# Designing a minibinder for a Paenibacillus RNase H domain

The target is an RNase H type-1 domain-containing protein from Paenibacillus.

Target sequence: MNTTYQDKLIKQAYTVTSIRQNIINTGQISLYCDYAGFASLNKYGVACCLVHNRSISVTAKQLHNTEDFGSIYGELQAIAFSLELLAQALQQQQPKIAVIYTDCSTIDLILAKDYFADLRCQTLRDEIQQTIQELKLSRPEVTVIIRYISRHKKNNALHQMAHHAARASIR

Starting binder: FSELMAEALEAFRAEVERTGATGIQKKTLSFTAPDEDGNLIDYTFTFVYDAAEDFLRVTARFERQ

Folding the sequences together gives this model.
Amino acid sequence: MNTTYQDKLIKQAYTVTSIRQNIINTGQISLYCDYAGFASLNKYGVACCLVHNRSISVTAKQLHNTEDFGSIYGELQAIAFSLELLAQALQQQQPKIAVIYTDCSTIDLILAKDYFADLRCQTLRDEIQQTIQELKLSRPEVTVIIRYISRHKKNNALHQMAHHAARASIR
Amino acid sequence: FSELMAEALEAFRAEVERTGATGIQKKTLSFTAPDEDGNLIDYTFTFVYDAAEDFLRVTARFERQ
């Protein structure tokens, strides 16, 4: 019931001191992304938790016509989804920095790679780089960074929101 | 908190799907409660579901009184 969920949300919001500090920072947009899937059912989803200016916005979308699960491709799909949401947010906000946090530990290598054996991964990586360059040209005052969530942040509640939402997007 | 947000999203989607509504569906919940320091915070939760795009969103806004 709505009252039961409302009571639970109140109790949990009460415990988010570390999240609260990120929420009030107007100079930074933080985006936490994840993907999820059930490979046996060929069902996948992506999500992004966007944090800025006293707001947490969790967005999730079921993916259709995808074949990769738990791979570099899925991680790239989550990053691409976050860039789409960032571009929308930048139409209304003027941060100094935007950081996309991913659970992909090799993200720096993937972004720098010259060649992928899988054409789908290469196309998506190239689209990600193109989107970043377009943002740099249109909003040169905004620094855009894609960063791995370190082991010190393994229990990060904002990333966990993206994780749970990606799973929830799958019907 | 992270788990509860996902549960609320699933519940909202299930409600919309049960009714068979088309188009973008929205719901807003608002309430006031103290944080751990005793400051009164106005919470606004806005849910969005677009069945055509399989798109779910919840936005939580926090305003200190």

All structures and binding changes here are computed, and none is measured in the lab.

## The strands and their packing

Trial 1. Binder Phe45 rests on target Leu9, Tyr49 hydrogen-bonds to target Arg171, and Asp54 forms a salt bridge with that arginine and a hydrogen bond with target His64. What does F45W/Y49L/D54E do?

Prediction: A large loss, so the parent sequence stays, as after any trial without a gain. Trp45 still touches target Leu9, but both links to Arg171 and the His64 hydrogen bond disappear. Losing these polar anchors probably contributes.

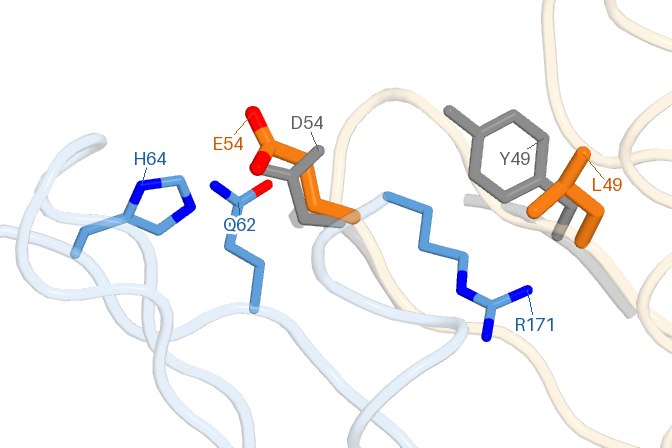
D54E and Y49L near target Gln62, His64 and Arg171, with old side chains gray, new ones orange and target residues blue. Dashes in these pictures mark polar contacts in a single prediction; some don't hold up in repeat predictions, and the text doesn't count them.

Trial 2. Binder Leu9 grazes target Ala165, Leu29 has no lasting contact, and Phe55 lies against target Thr59. How does L9M/L29I/F55I fare?

Prediction: A gain, making this the parent sequence. Met9 reaches target Val58 and Ala165, Ile29 meets target Met1 and Gln6, and Ile55 lies against target Lys61. Better-fitting nonpolar shapes may explain it, though no edit is isolated.

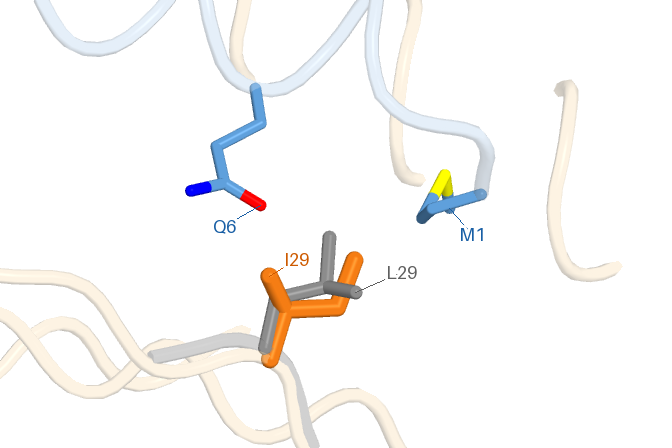
L29I beside target Met1 and Gln6.

Trial 3. Binder Ala60 pairs with target Ile56 through its backbone alone, and Arg64 skims target Arg54. What follows from A60V/R64P?

Prediction: The pair is predicted to be beneficial and joins the parent sequence. Val60 keeps the pairing and nestles against target Val16 and Ile56, while Pro64 rests on target Arg54. Filling a hydrophobic gap could help, as could removing a positive charge near an arginine.

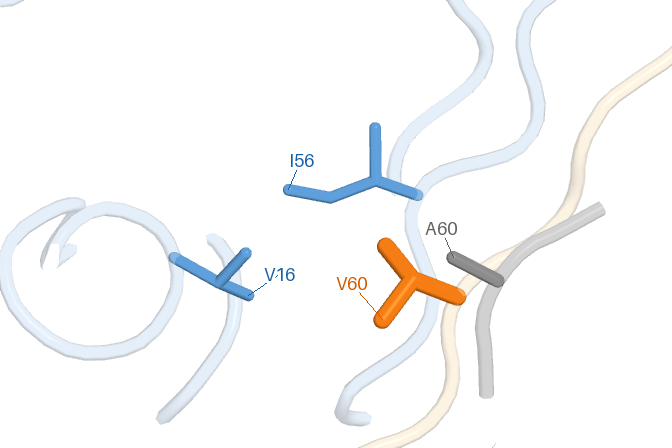
A60V beside target Val16 and Ile56.

## The binder helix and the neighbouring sheet

Trial 4. Binder Leu4 contacts target Tyr5, Lys8, Leu9 and Gln12, Glu36 brushes target Tyr14, and Arg57 hydrogen-bonds to target Thr59. What about L4D/E36M/R57T?

Prediction: A loss. Met36 finds target Ser18 and Thr57 keeps the hydrogen bond, but Asp4 only skims the target helix. A short, charged side chain probably cannot replace leucine's packing.

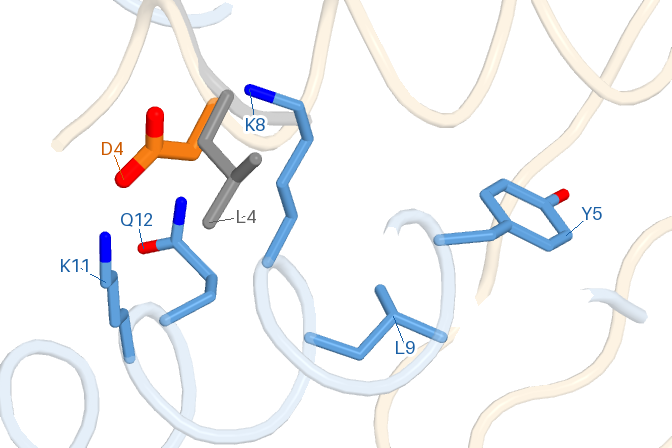
L4D near target Tyr5, Lys8, Leu9 and Gln12.

Trial 5. Binder Ala8 touches target Tyr5, Glu17 forms a salt bridge with target Arg171, and Arg57 bonds to target Thr59. Where does A8Q/E17A/R57A lead?

Prediction: These edits are predicted to be deleterious. Gln8 adds contacts with target Lys8 and Leu9, but the alanines give up the salt bridge and hydrogen bond, which may matter more.

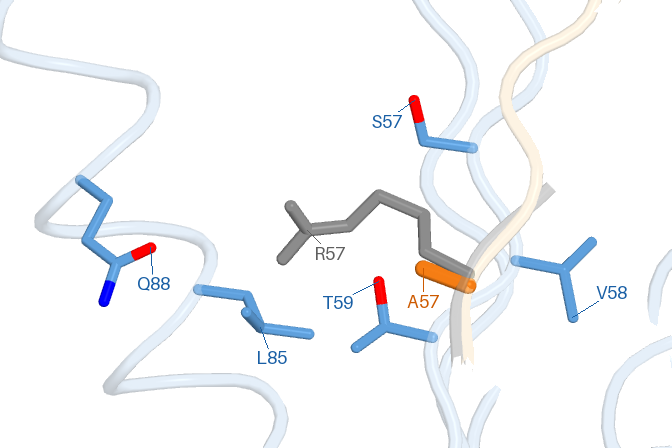
R57A near target Ser57, Val58 and Thr59.

Trial 6. Binder Leu4 and Phe45 both touch target Leu9, while Arg61 hydrogen-bonds to the backbone of target Asn53. What happens with L4Y/F45Y/R61Y?

Prediction: The loss is large, and the binder shifts. Tyr4 moves to target Met1 and Asp7, Tyr45 to target Ile10, and Tyr61 to target Arg54 and Ser55. Binder Phe1 leaves target Gln12, Thr15 and Val16. The tyrosines may not fit the original arrangement.

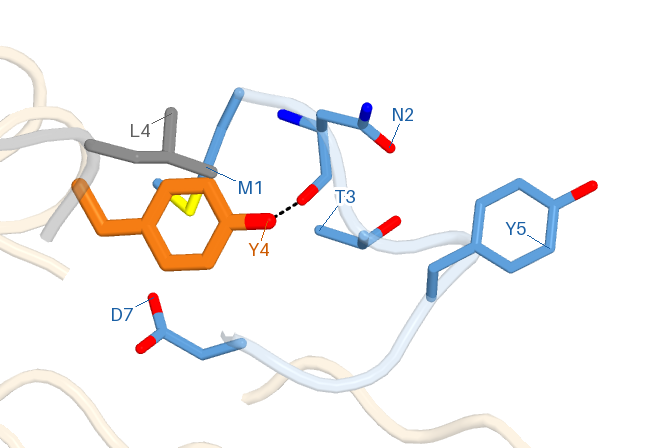
L4Y near target Met1, Tyr5 and Asp7, with the old binder laid onto the new pose.

Trial 7. Binder Glu17 pairs with target Arg171, and Phe31 covers target Ile10 and Ala13. Binder Tyr43 hydrogen-bonds to the Ala13 backbone and touches target Val16 and Thr17. What is the effect of E17I/F31A/Y43I?

Prediction: The set is predicted to be deleterious. The salt bridge goes, Ala31 retains only target Ile10, and Ile43 only target Ala13. The smaller side chains likely leave this helix less well covered.

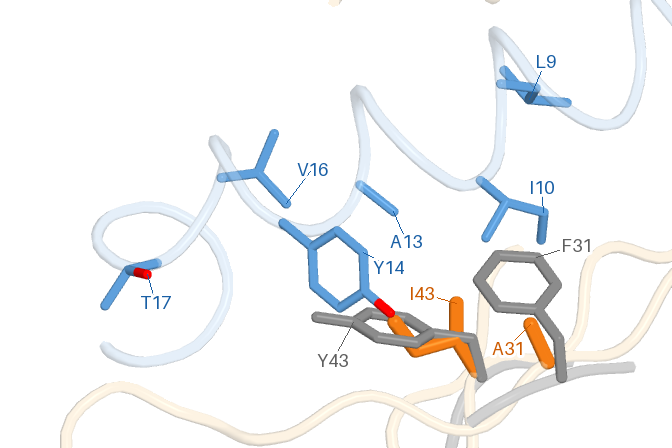
Y43I and F31A facing target Ile10, Ala13, Val16 and Thr17.

Trial 8. Binder Ser2 sits against target Gln160 and Met161, Glu36 brushes target Tyr14, and Val58 pairs backbones with the target's own Val58. How does S2A/E36D/V58I compare?

Prediction: A loss. Ile58 keeps the pairing and Asp36 makes no lasting contact. Ala2 moves to target His164, and binder Phe1 leaves target Thr15 and Val16, suggesting that the helix tip is unseated.

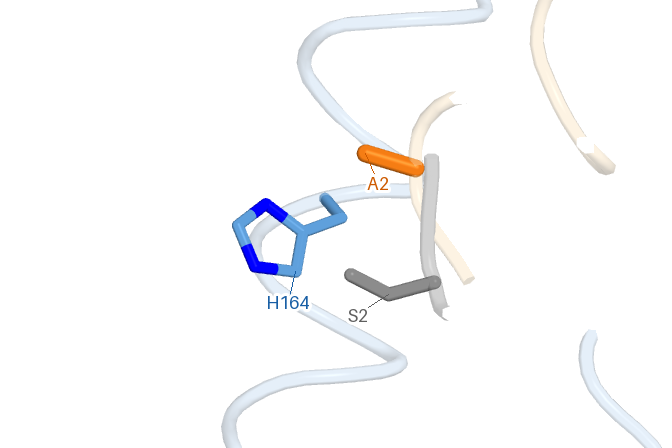
S2A beside target His164, with the old binder laid onto the new pose.

Trial 9. Binder Arg13 hydrogen-bonds to the backbones of target Ala168 and Ser169, close to the like-charged target Arg171. Binder Ser2 touches target Gln160 and Met161, and Phe31 target Ile10 and Ala13. What does S2A/R13I/F31A bring?

Prediction: It is predicted to be strongly deleterious. Ala2 keeps serine's neighbours this time, but Ala31 loses target Ala13 and Ile13 forms neither hydrogen bond. Those bonds may be worth more than relief from charge repulsion.

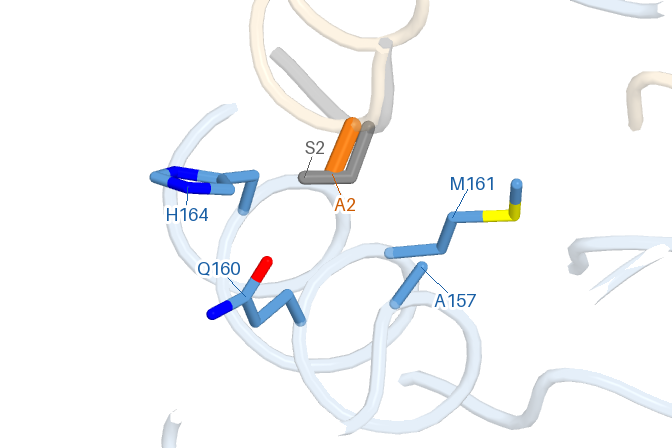
S2A near target Gln160 and Met161.

Trial 10. Binder Ser2 lies by target Gln160 and Met161, and Glu15 hydrogen-bonds to the backbone of target Met1. What comes of S2L/E15A?

Prediction: A loss results. Leu2 reaches target Ile19, Ala157, Leu158 and Met161, but binder Phe1 loses that methionine, and Ala15 cannot make the hydrogen bond. The new packing seems to come at a neighbour's expense.

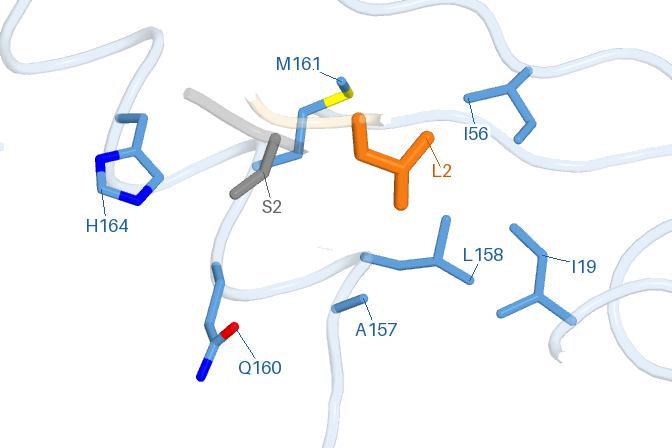
S2L among target Ile19, Ala157, Leu158 and Met161.

Trial 11. Binder Ser2 contacts target Gln160 and Met161, Ala8 touches target Tyr5, and Val58 pairs with the target strand. How about S2H/A8M/V58I?

Prediction: The edits are predicted to be strongly deleterious. His2 and Ile58 preserve the old contacts, and Met8 adds target Met1 and Leu9. Binder Leu4 loses target Tyr5, as it does with Gln8, hinting at crowding, but the contacts do not explain so large a loss.

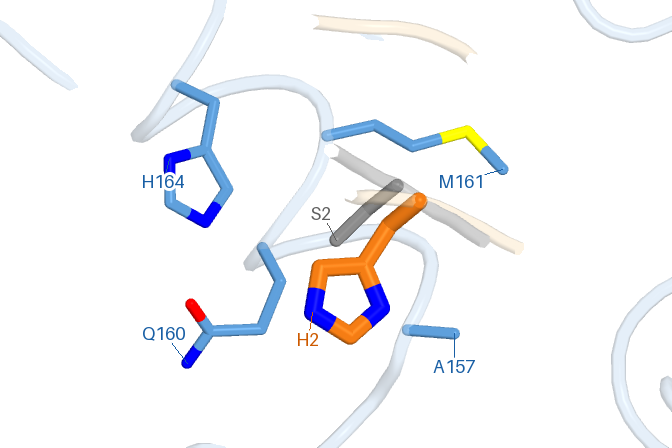
S2H near target Gln160 and Met161.

## The paired strand and the flanking helices

Trial 12. Binder Leu56 pairs with target Ala60, Thr59 hydrogen-bonds to target Ser57, and Val60 sits against target Val16 and Ile56. What does L56Y/T59D/V60H change?

Prediction: A large loss, with a shifted binder. The backbone pairing and Ser57 bond survive, but His60 trades target Val16 for Gln6 and Ile10. A polar ring may be a poor match for valine's hydrophobic niche.

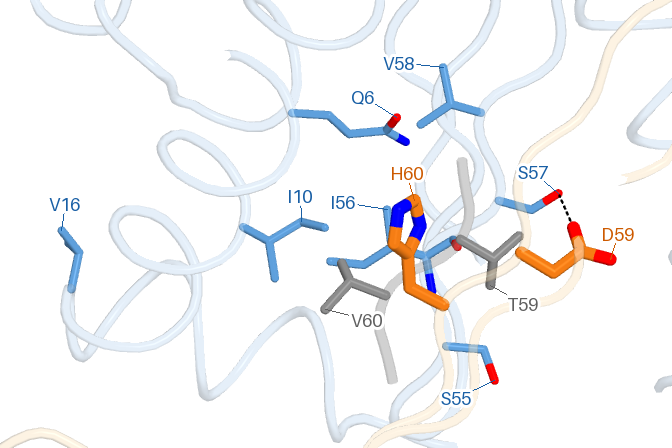
V60H and T59D near target Gln6, Ile10, Val16, Ile56 and Ser57.

Trial 13. Binder Met5 rests on target Met161, and Glu15 bonds to the backbone of target Met1. How does M5F/E15D turn out?

Prediction: The pair is predicted to be deleterious. Phe5 adds target Val58, but Asp15 loses touch with the target, and binder Lys27 loses its own hydrogen bond to target Met1. Aspartate may be too short for glutamate's job.

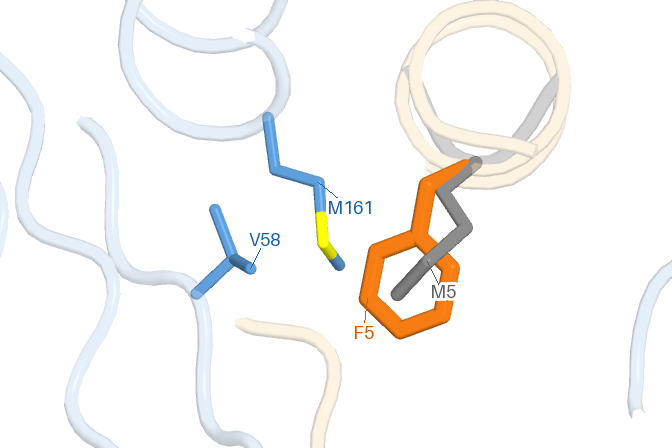
M5F beside target Val58 and Met161.

Trial 14. Binder Phe12 only grazes target Met1, and Glu63 only grazes target Arg54. What should we expect of F12L/E63Q?

Prediction: A large loss. Leu12 has no lasting contact, and Gln63 still grazes the arginine. These small differences explain little, but binder Glu7 and Ala11 also leave target Tyr5, so Phe12 might help position the binder helix.

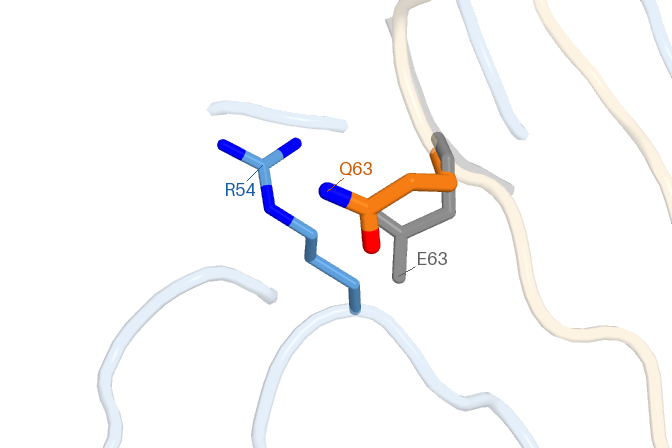
E63Q near target Arg54.

Trial 15. Binder Glu3 touches target His164, Glu7 touches target Tyr5, and Phe31 spans target Ile10 and Ala13. What is the outcome of E3L/E7L/F31L?

Prediction: A loss. Leu3 and Leu7 keep their partners, while Leu31, like alanine before it, misses target Ala13. The ring's reach may be what counts.

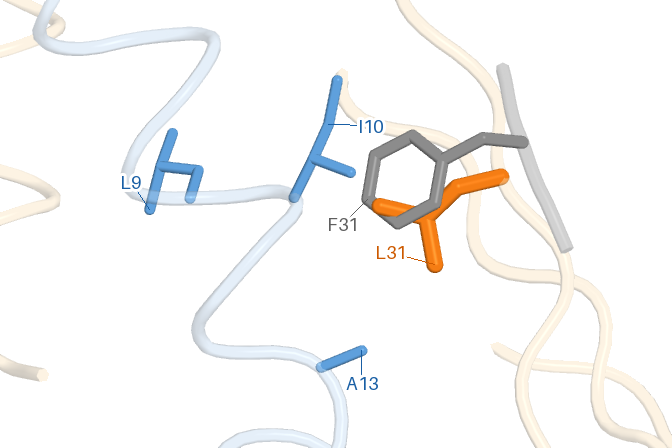
F31L near target Leu9, Ile10 and Ala13.

Trial 16. Binder Tyr43 covers target Ala13, Val16 and Thr17, Val58 pairs with the target strand, and Val60 touches target Val16 and Ile56. How does Y43T/V58G/V60L do?

Prediction: It is predicted to be deleterious. Both backbone pairings persist, but Thr43 loses the target and Leu60 lacks valine's packing. Shape seems to matter beyond hydrophobicity, and glycine may also loosen the strand.

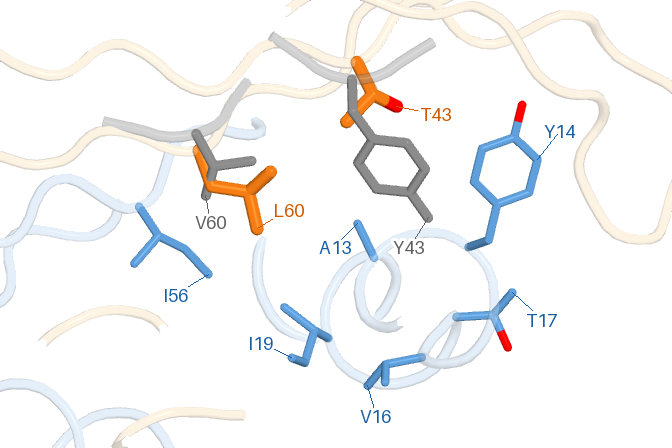
V60L and Y43T near target Ala13, Val16, Thr17 and Ile56.

Trial 17. Binder Arg13 bonds to the backbones of target Ala168 and Ser169, Glu15 bonds to target Met1, and Glu53 skims target Lys61. What does R13D/E15F/E53W yield?

Prediction: The loss is large. Asp13 gains a salt bridge with target Arg171 but drops both hydrogen bonds, Phe15 loses contact, and Trp53 remains peripheral. Matching charges apparently does not make up for the missing bonds.

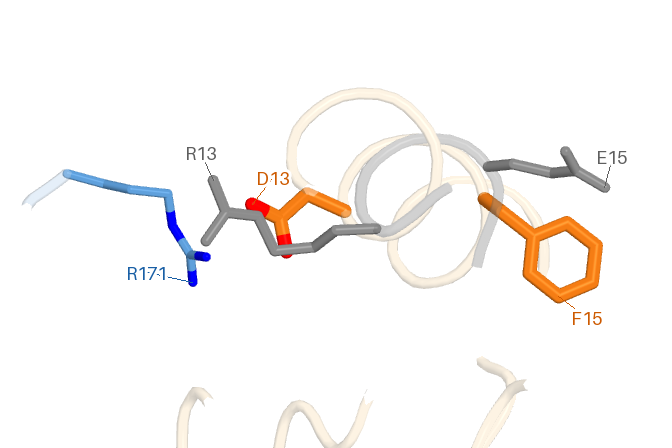
R13D beside target Arg171, with the old binder laid onto the new pose.

Trial 18. Binder Glu3 touches target His164, and Phe62 contacts target Val16, Thr17, Ile23 and Arg54. Where does E3L/F62L leave us?

Prediction: The pair is predicted to be neutral, and the parent sequence stays. Leu3 keeps target His164, while Leu62 keeps the backbone pairing with target Arg54 and packs against the other three residues. Leucine seems able to do most of the ring's work.

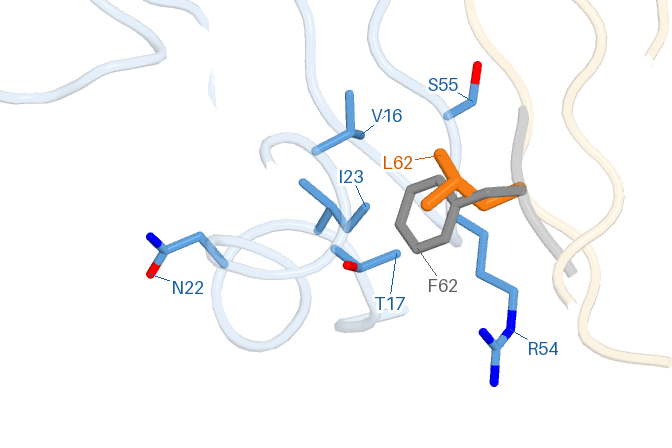
F62L near target Val16, Thr17, Ile23 and Arg54.

## The whole interface

The best design carries L9M/L29I/F55I from trial 2 and A60V/R64P from trial 3. It is a large predicted gain over the start, with a confidently modelled interface.

Final binder: FSELMAEAMEAFRAEVERTGATGIQKKTISFTAPDEDGNLIDYTFTFVYDAAEDILRVTVRFEPQ

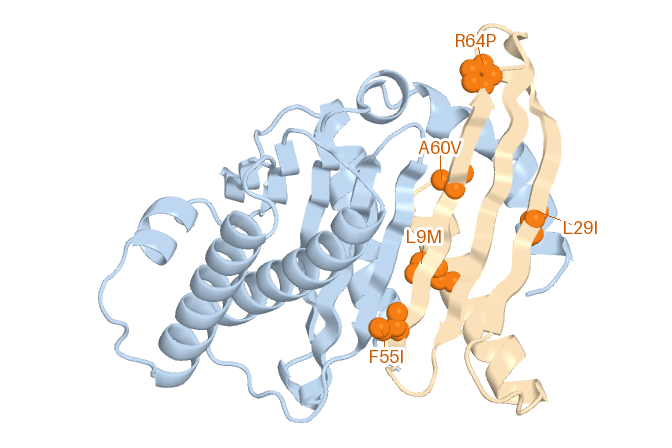
The final complex, with the target pale blue, the binder pale orange and side chains that differ from the start as orange spheres.

Since every trial combines edits, the preferences of single positions are inferences. The predictions favor a binder strand whose residues 56, 58, 60 and 62 pair with target Ala60, Val58, Ile56 and Arg54. Valine suits binder position 60, and either phenylalanine or leucine suits 62.

Against the target's first helix, they favor binder Phe1, Leu4, Ile29, Phe31, Tyr43 and Phe45, with small Ala8 and with Glu15 reaching the backbone of target Met1. At the target's far end, they favor small binder Ser2, flexible Met9, Arg13 bonding to the backbone, and Glu17 and Tyr49 engaging target Arg171.

They disfavor bulk at binder positions 2 and 8, trimming the rings at 31 and 43 or the seemingly peripheral Phe12, and trading established hydrogen bonds for extra packing or a new charge pair.